# Reading antibody changes against an acyl carrier protein

The antibody Fv studied here covers an acidic, largely helical surface of an acyl carrier protein from Bacteroidota. Aspartates and glutamates line its helices and loops, with hydrophobic side chains among them.

Target: MTKEEVIKKVDAFLIDEFEIEADQIKPDANFKDDLEIESLDFVDIVVIIEREFGFKVKGEEMTHIRQLSDLYDYIEEQVKVHS

Starting Fv: VH: EVQLVESGGGLVQPGGSLRLSCAASGFPLRYVQINWVRQAPGKGLEWVGEIEGKKKKYTTHYAESVKGRFTISRDDSKNSLYLQMNSLKTEDTAVYYCARRPQPGGEHVPNERRKAPWGQGTTVTVSS VL: DIVMTQTPLSLSVTPGQPASISCKSSQSLLYSEGISLLNWVLQKPGQSPQRLIYEASNRFSGVPDRFSGSGSGTDFTLKISRVEAEDVGVYYCMQNLTPETFGQGTKLEIK

All structures and binding outcomes here are computed predictions, and none was measured. Binder residues are marked VH or VL and numbered sequentially along each chain; unmarked residues belong to the target. Each mutant is made from, and compared with, the reference, meaning the best design so far.

## 1. VH G53H

Is VH G53H harmful or helpful to the complex? Very harmful, the prediction says. VH Gly53 in CDR-H2 only grazes Glu19, and the histidine mutant cannot be placed reliably. There may be no room for a ring here.

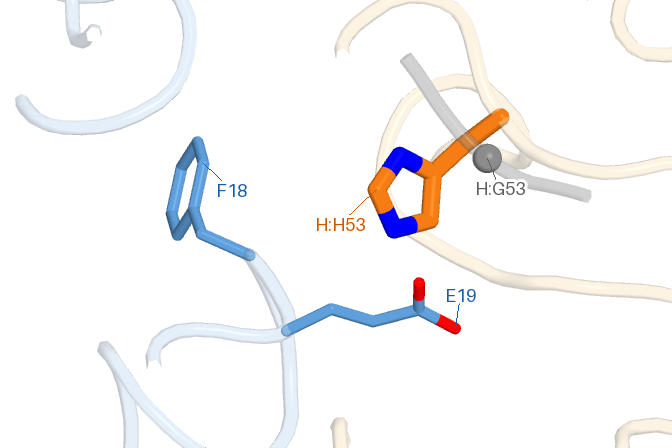
VH G53H overlaid on the reference pose near Phe18 and Glu19, with the old residue gray, the new orange and the target blue. These views use one predicted model apiece and draw its polar contacts as dashes; only those that persist from model to model count as bonds in the text.

## 2. VH R30K+Y31H+Q103L

Should we expect VH R30K+Y31H+Q103L to improve the binder? No, expect a decline. In CDR-H1, VH Lys30 pairs with Asp41 where arginine paired with Asp44, and VH His31 lacks tyrosine's hydrogen bond to Asp41. In CDR-H3, VH Leu103 gives up a hydrogen bond to the Glu19 backbone. No single change can be blamed.

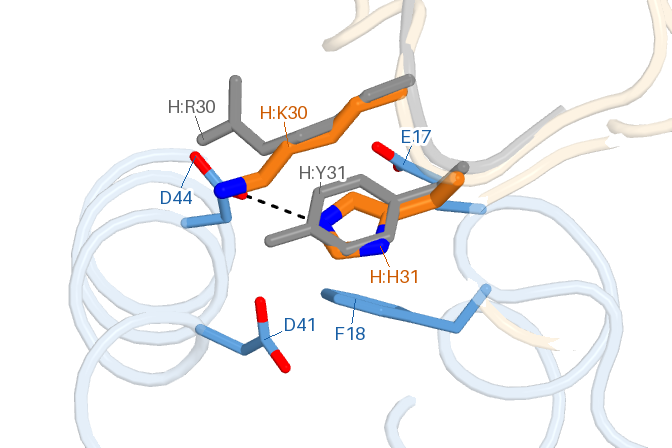
VH R30K+Y31H beside Glu17, Phe18, Asp41 and Asp44.

## 3. VH R100T

Does VH R100T gain or lose affinity? It is predicted to lose a great deal. VH Arg100 in CDR-H3 holds Asp16 through a salt bridge and a hydrogen bond to its backbone. Short, neutral threonine makes no lasting contact, and VH Arg113 also releases Phe13 and Glu52, suggesting that VH Arg100 anchors the loop.

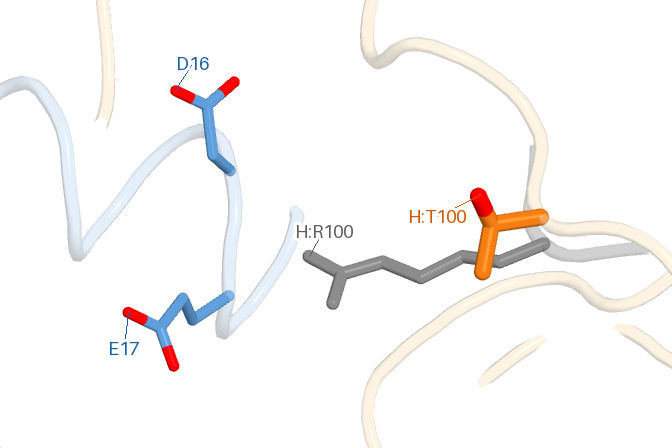
VH R100T beside Asp16 and Glu17.

## 4. VH V32Y

Would dropping VH V32Y mean missing a better binder? No, predicted binding falls sharply. VH Val32 in CDR-H1 brushes Asp16, Glu17 and Glu19. Tyrosine probably crowds this spot, although the mutant yields no dependable structure to confirm it.

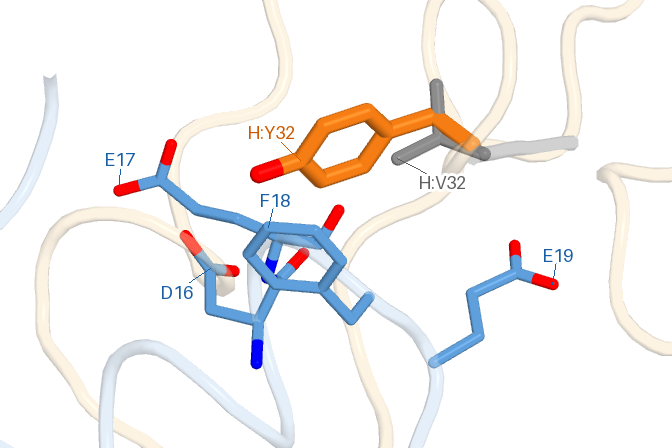
VH V32Y overlaid on the reference pose near Asp16, Glu17, Phe18 and Glu19.

## 5. VH Q33T+N111P

Following VH Q33T+N111P, how does the binder compare with the reference? It is predicted to bind better and becomes the new reference. VH Thr33 in CDR-H1 keeps glutamine's backbone hydrogen bond to Glu19 and adds another, as suits a hydroxyl near a carboxylate. Neither residue at VH 111 steadily touches the target, but proline might stiffen CDR-H3, so either change could contribute.

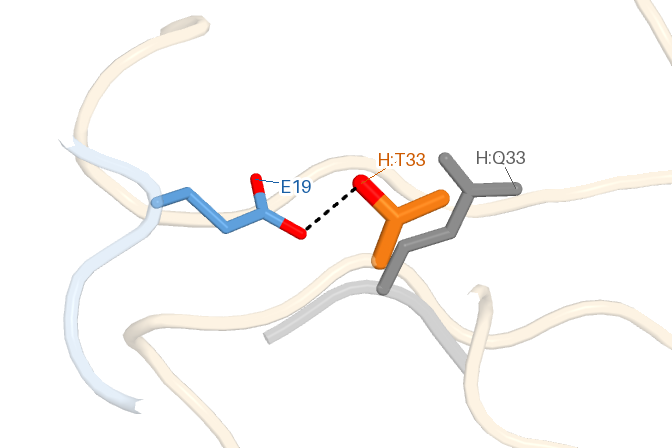
VH Q33T beside Glu19.

## 6. VH G53L

Does VH G53L help or harm the complex? It does severe harm in the model. Where glycine skimmed Glu19, leucine leaves the binding arrangement uncertain. Two chemically different side chains now fare alike, pointing to limited space or a backbone shape that needs glycine.

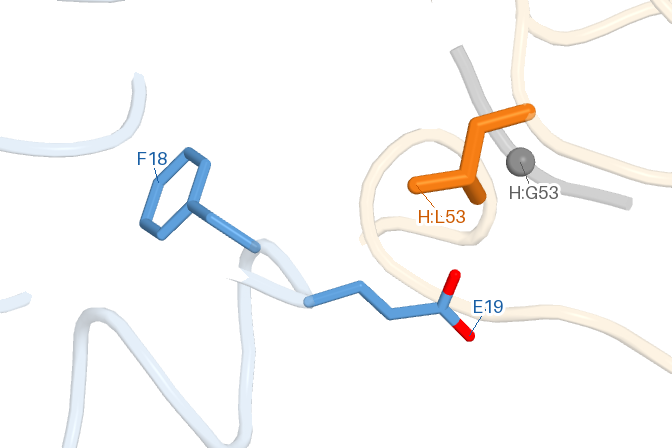
VH G53L overlaid on the reference pose near Phe18 and Glu19.

## 7. VH R113L

If we introduce VH R113L, should the binder improve? No, expect no meaningful difference. This CDR-H3 position trades salt bridges with Glu17 and Glu52 and contact with Phe13 for packing against Lys8 and Lys9. Relief from nearby, like-charged Arg51 and new CDR-H1 contacts may offset the losses.

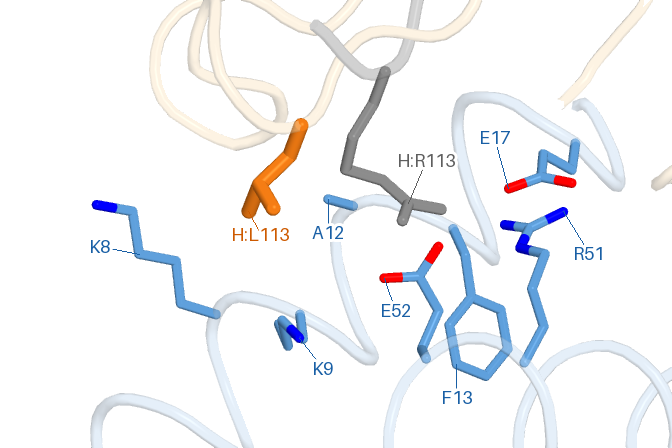
VH R113L among Lys8, Lys9, Ala12, Phe13, Glu17, Arg51 and Glu52.

## 8. VH K54G+V109I+R114T

Is affinity gained or lost with VH K54G+V109I+R114T? Predicted affinity drops. Glycine removes the salt bridge and packing between VH Lys54 and Asp41. VH Ile109 keeps Ile15 and Asp16 but loses Ala12, while VH Thr114 loses a faint contact with Asp16. The missing lysine is a plausible cause, though untested alone.

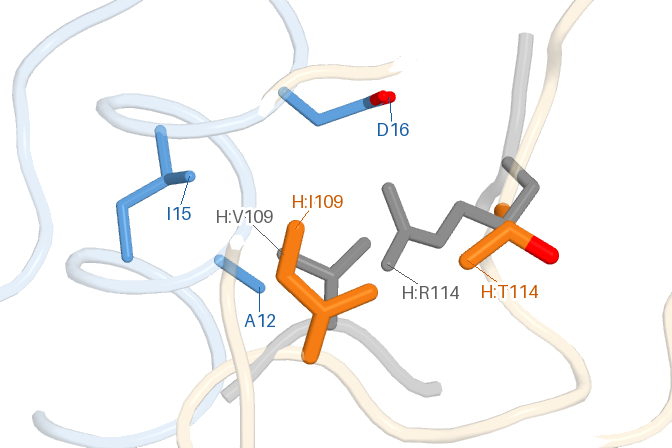
VH V109I+R114T near Ala12, Ile15 and Asp16.

## 9. VH Q103V+R114Y and VL E100I

Would skipping VH Q103V+R114Y with VL E100I cost us a better binder? No, modelled binding is about the same. VH Val103 still rests against Ile15 and Glu19, without glutamine's hydrogen bond. Neither VH Tyr114 nor VL Ile100 engages the target consistently.

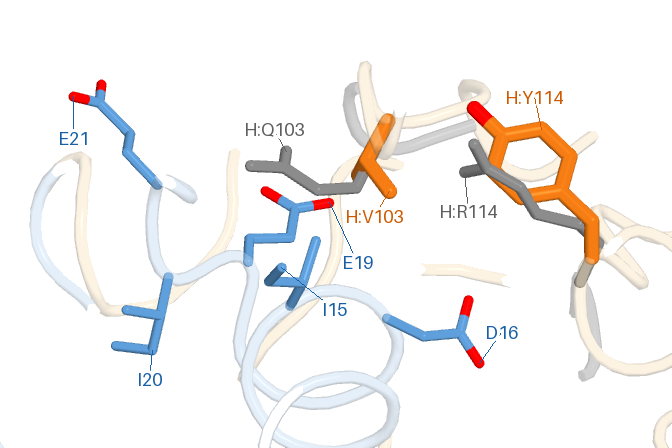
VH Q103V+R114Y near Ile15, Asp16 and Glu19.

## 10. VH E107P and VL E33D+E100Y

How does VH E107P with VL E33D+E100Y compare with the reference? It is predicted to bind worse. VH Pro107 makes new contact with Lys8 and Asp11, but VH Gln103 loses its hydrogen bond to Glu19 and VH His108 leaves Ile15. Proline may reshape CDR-H3, though the VL changes, which make no stable contact, could also matter.

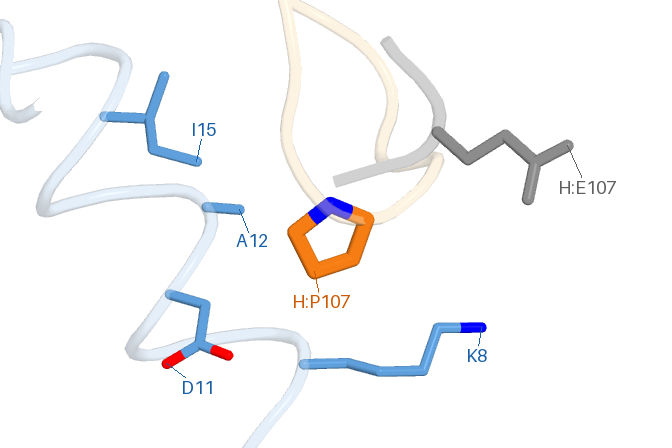
VH E107P near Lys8, Asp11, Ala12 and Ile15.

## 11. VH Q103V

Is VH Q103V alone harmful or helpful? Helpful, by prediction, and it joins the reference. Valine stays against Glu19 but loses the hydrogen bond and Ile15 contact, while VH Lys56 gains a salt bridge with Glu21. These contacts do not clearly explain the gain. The companion changes in mutant 9 apparently masked it.

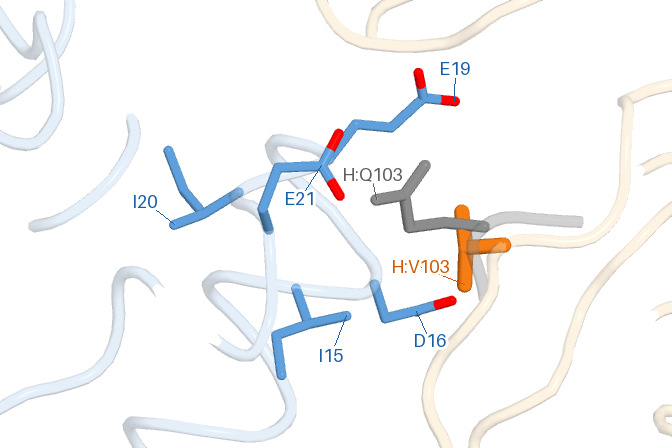
VH Q103V near Ile15, Glu19 and Glu21.

## 12. VH P102S

Should we expect improvement from VH P102S? No, expect much the same binding. Neither proline nor serine holds a target contact at this CDR-H3 position, and the loop seems not to need the ring.

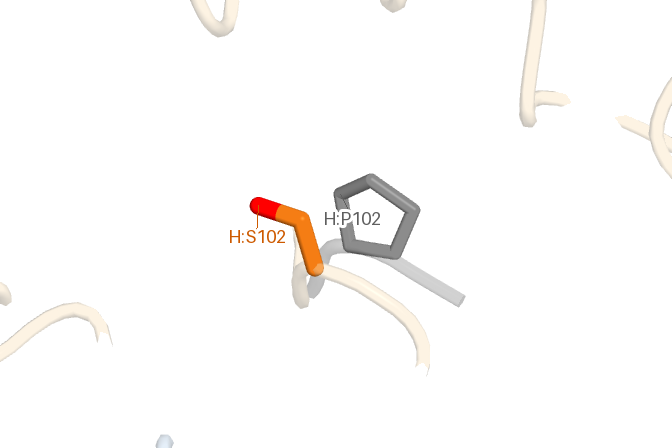
VH P102S, with no target residue near enough to draw.

## 13. VH R113T

Does the VH R113T mutant gain or lose affinity? Neither, as computed. Threonine retains Ala12 but gives up Phe13 and the salt bridges to Glu17 and Glu52. Together with the leucine result, this suggests those bridges bring little net benefit.

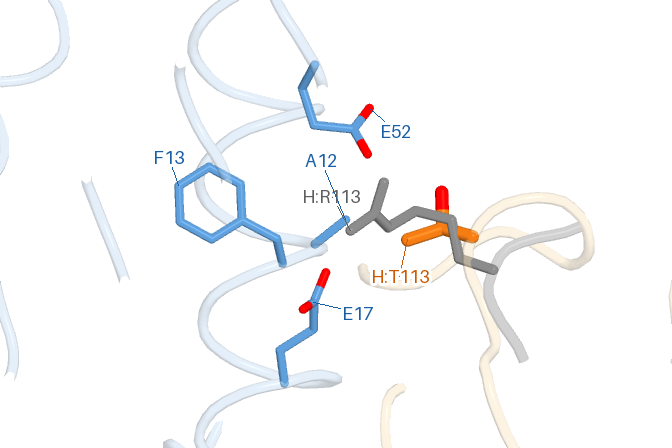
VH R113T near Ala12, Phe13, Glu17 and Glu52.

## 14. VH T33E

Would leaving out VH T33E mean overlooking a better binder? No, predicted binding declines. The backbone hydrogen bond to Glu19 survives, but threonine's additional one disappears. Glutamate probably also repels this acidic neighbor.

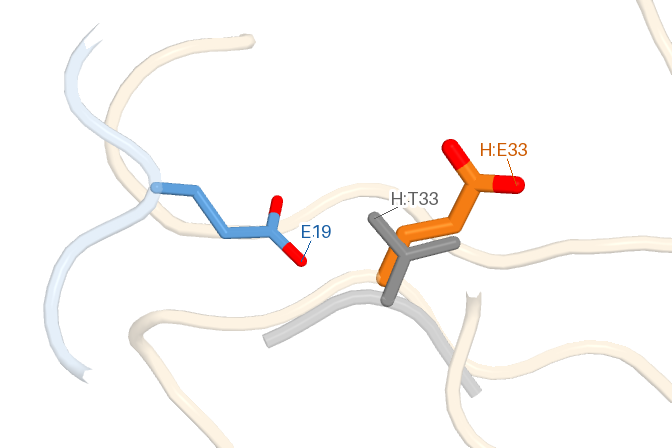
VH T33E beside Glu19.

## 15. VH H108L

After VH H108L, where does the binder stand against the reference? It is expected to bind comparably. Leucine preserves histidine's packing against Ile15 and also reaches Ala22, apparently too small an addition to matter.

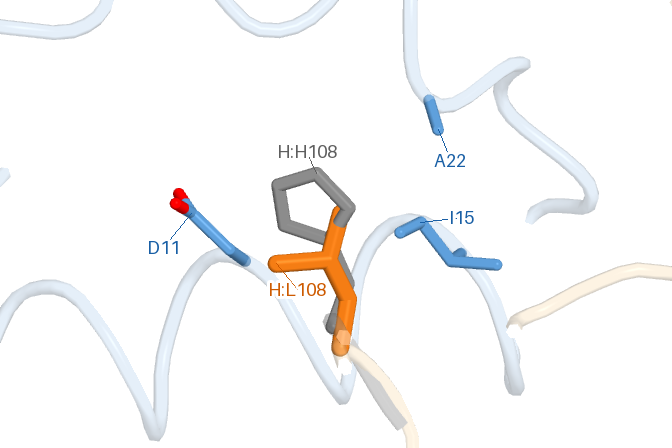
VH H108L near Asp11, Ile15 and Ala22.

## 16. VH P28F+P102S+H108R

Does VH P28F+P102S+H108R harm or help the complex? It is predicted to help and becomes the reference. VH Phe28 in CDR-H1 lies against Asp44, Val47 and Ile48, where proline had no lasting contact. VH Arg108 keeps Ile15 and adds Ile25, a salt bridge with Asp11 and a hydrogen bond to the Ala22 backbone. VH P102S was neutral alone, so the gain likely comes from one or both of its companions.

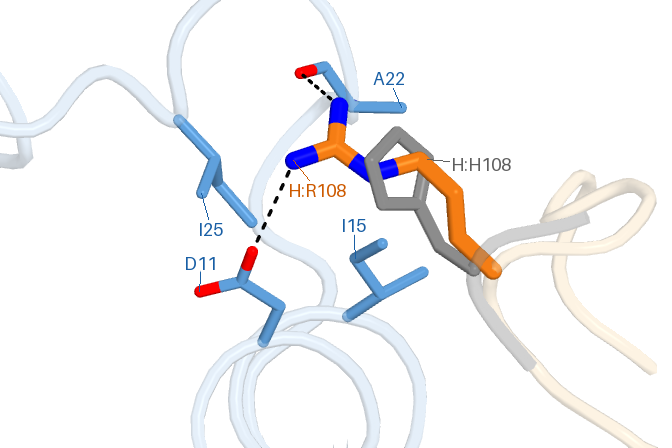
VH H108R among Asp11, Ile15, Ala22 and Ile25.

## What this target wants

The best design overall is mutant 16, carrying VH P28F+Q33T+P102S+Q103V+H108R+N111P. It is predicted to bind far better than the start, with a confidently modelled interface.

Final Fv: VH: EVQLVESGGGLVQPGGSLRLSCAASGFFLRYVTINWVRQAPGKGLEWVGEIEGKKKKYTTHYAESVKGRFTISRDDSKNSLYLQMNSLKTEDTAVYYCARRSVPGGERVPPERRKAPWGQGTTVTVSS VL: DIVMTQTPLSLSVTPGQPASISCKSSQSLLYSEGISLLNWVLQKPGQSPQRLIYEASNRFSGVPDRFSGSGSGTDFTLKISRVEAEDVGVYYCMQNLTPETFGQGTKLEIK

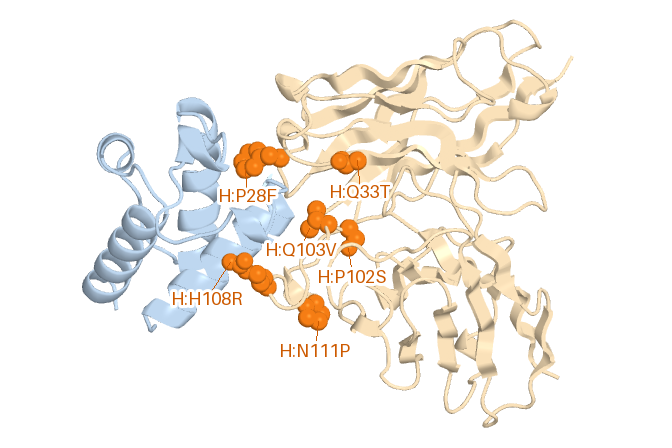
The final complex, with the target pale blue, the binder pale orange and side chains that differ from the start as orange spheres.

The predictions favor positive charges and hydrogen-bond donors facing the target's acids. The clearest case is VH Arg100 at Asp16. Less direct evidence supports VH Lys54 at Asp41, VH Arg30 and VH Tyr31 around Asp44, and VH Arg108 at Asp11. VH 113, by contrast, tolerates losing its charge.

Around Glu19 they favor compact residues: VH Gly53, VH Val32, VH Thr33 and VH Val103. An aromatic ring at VH 28 appears to suit the hydrophobic Val47 and Ile48. They disfavor bulk at VH 32 or VH 53, an acid at VH 33, and giving up the arginine at VH 100.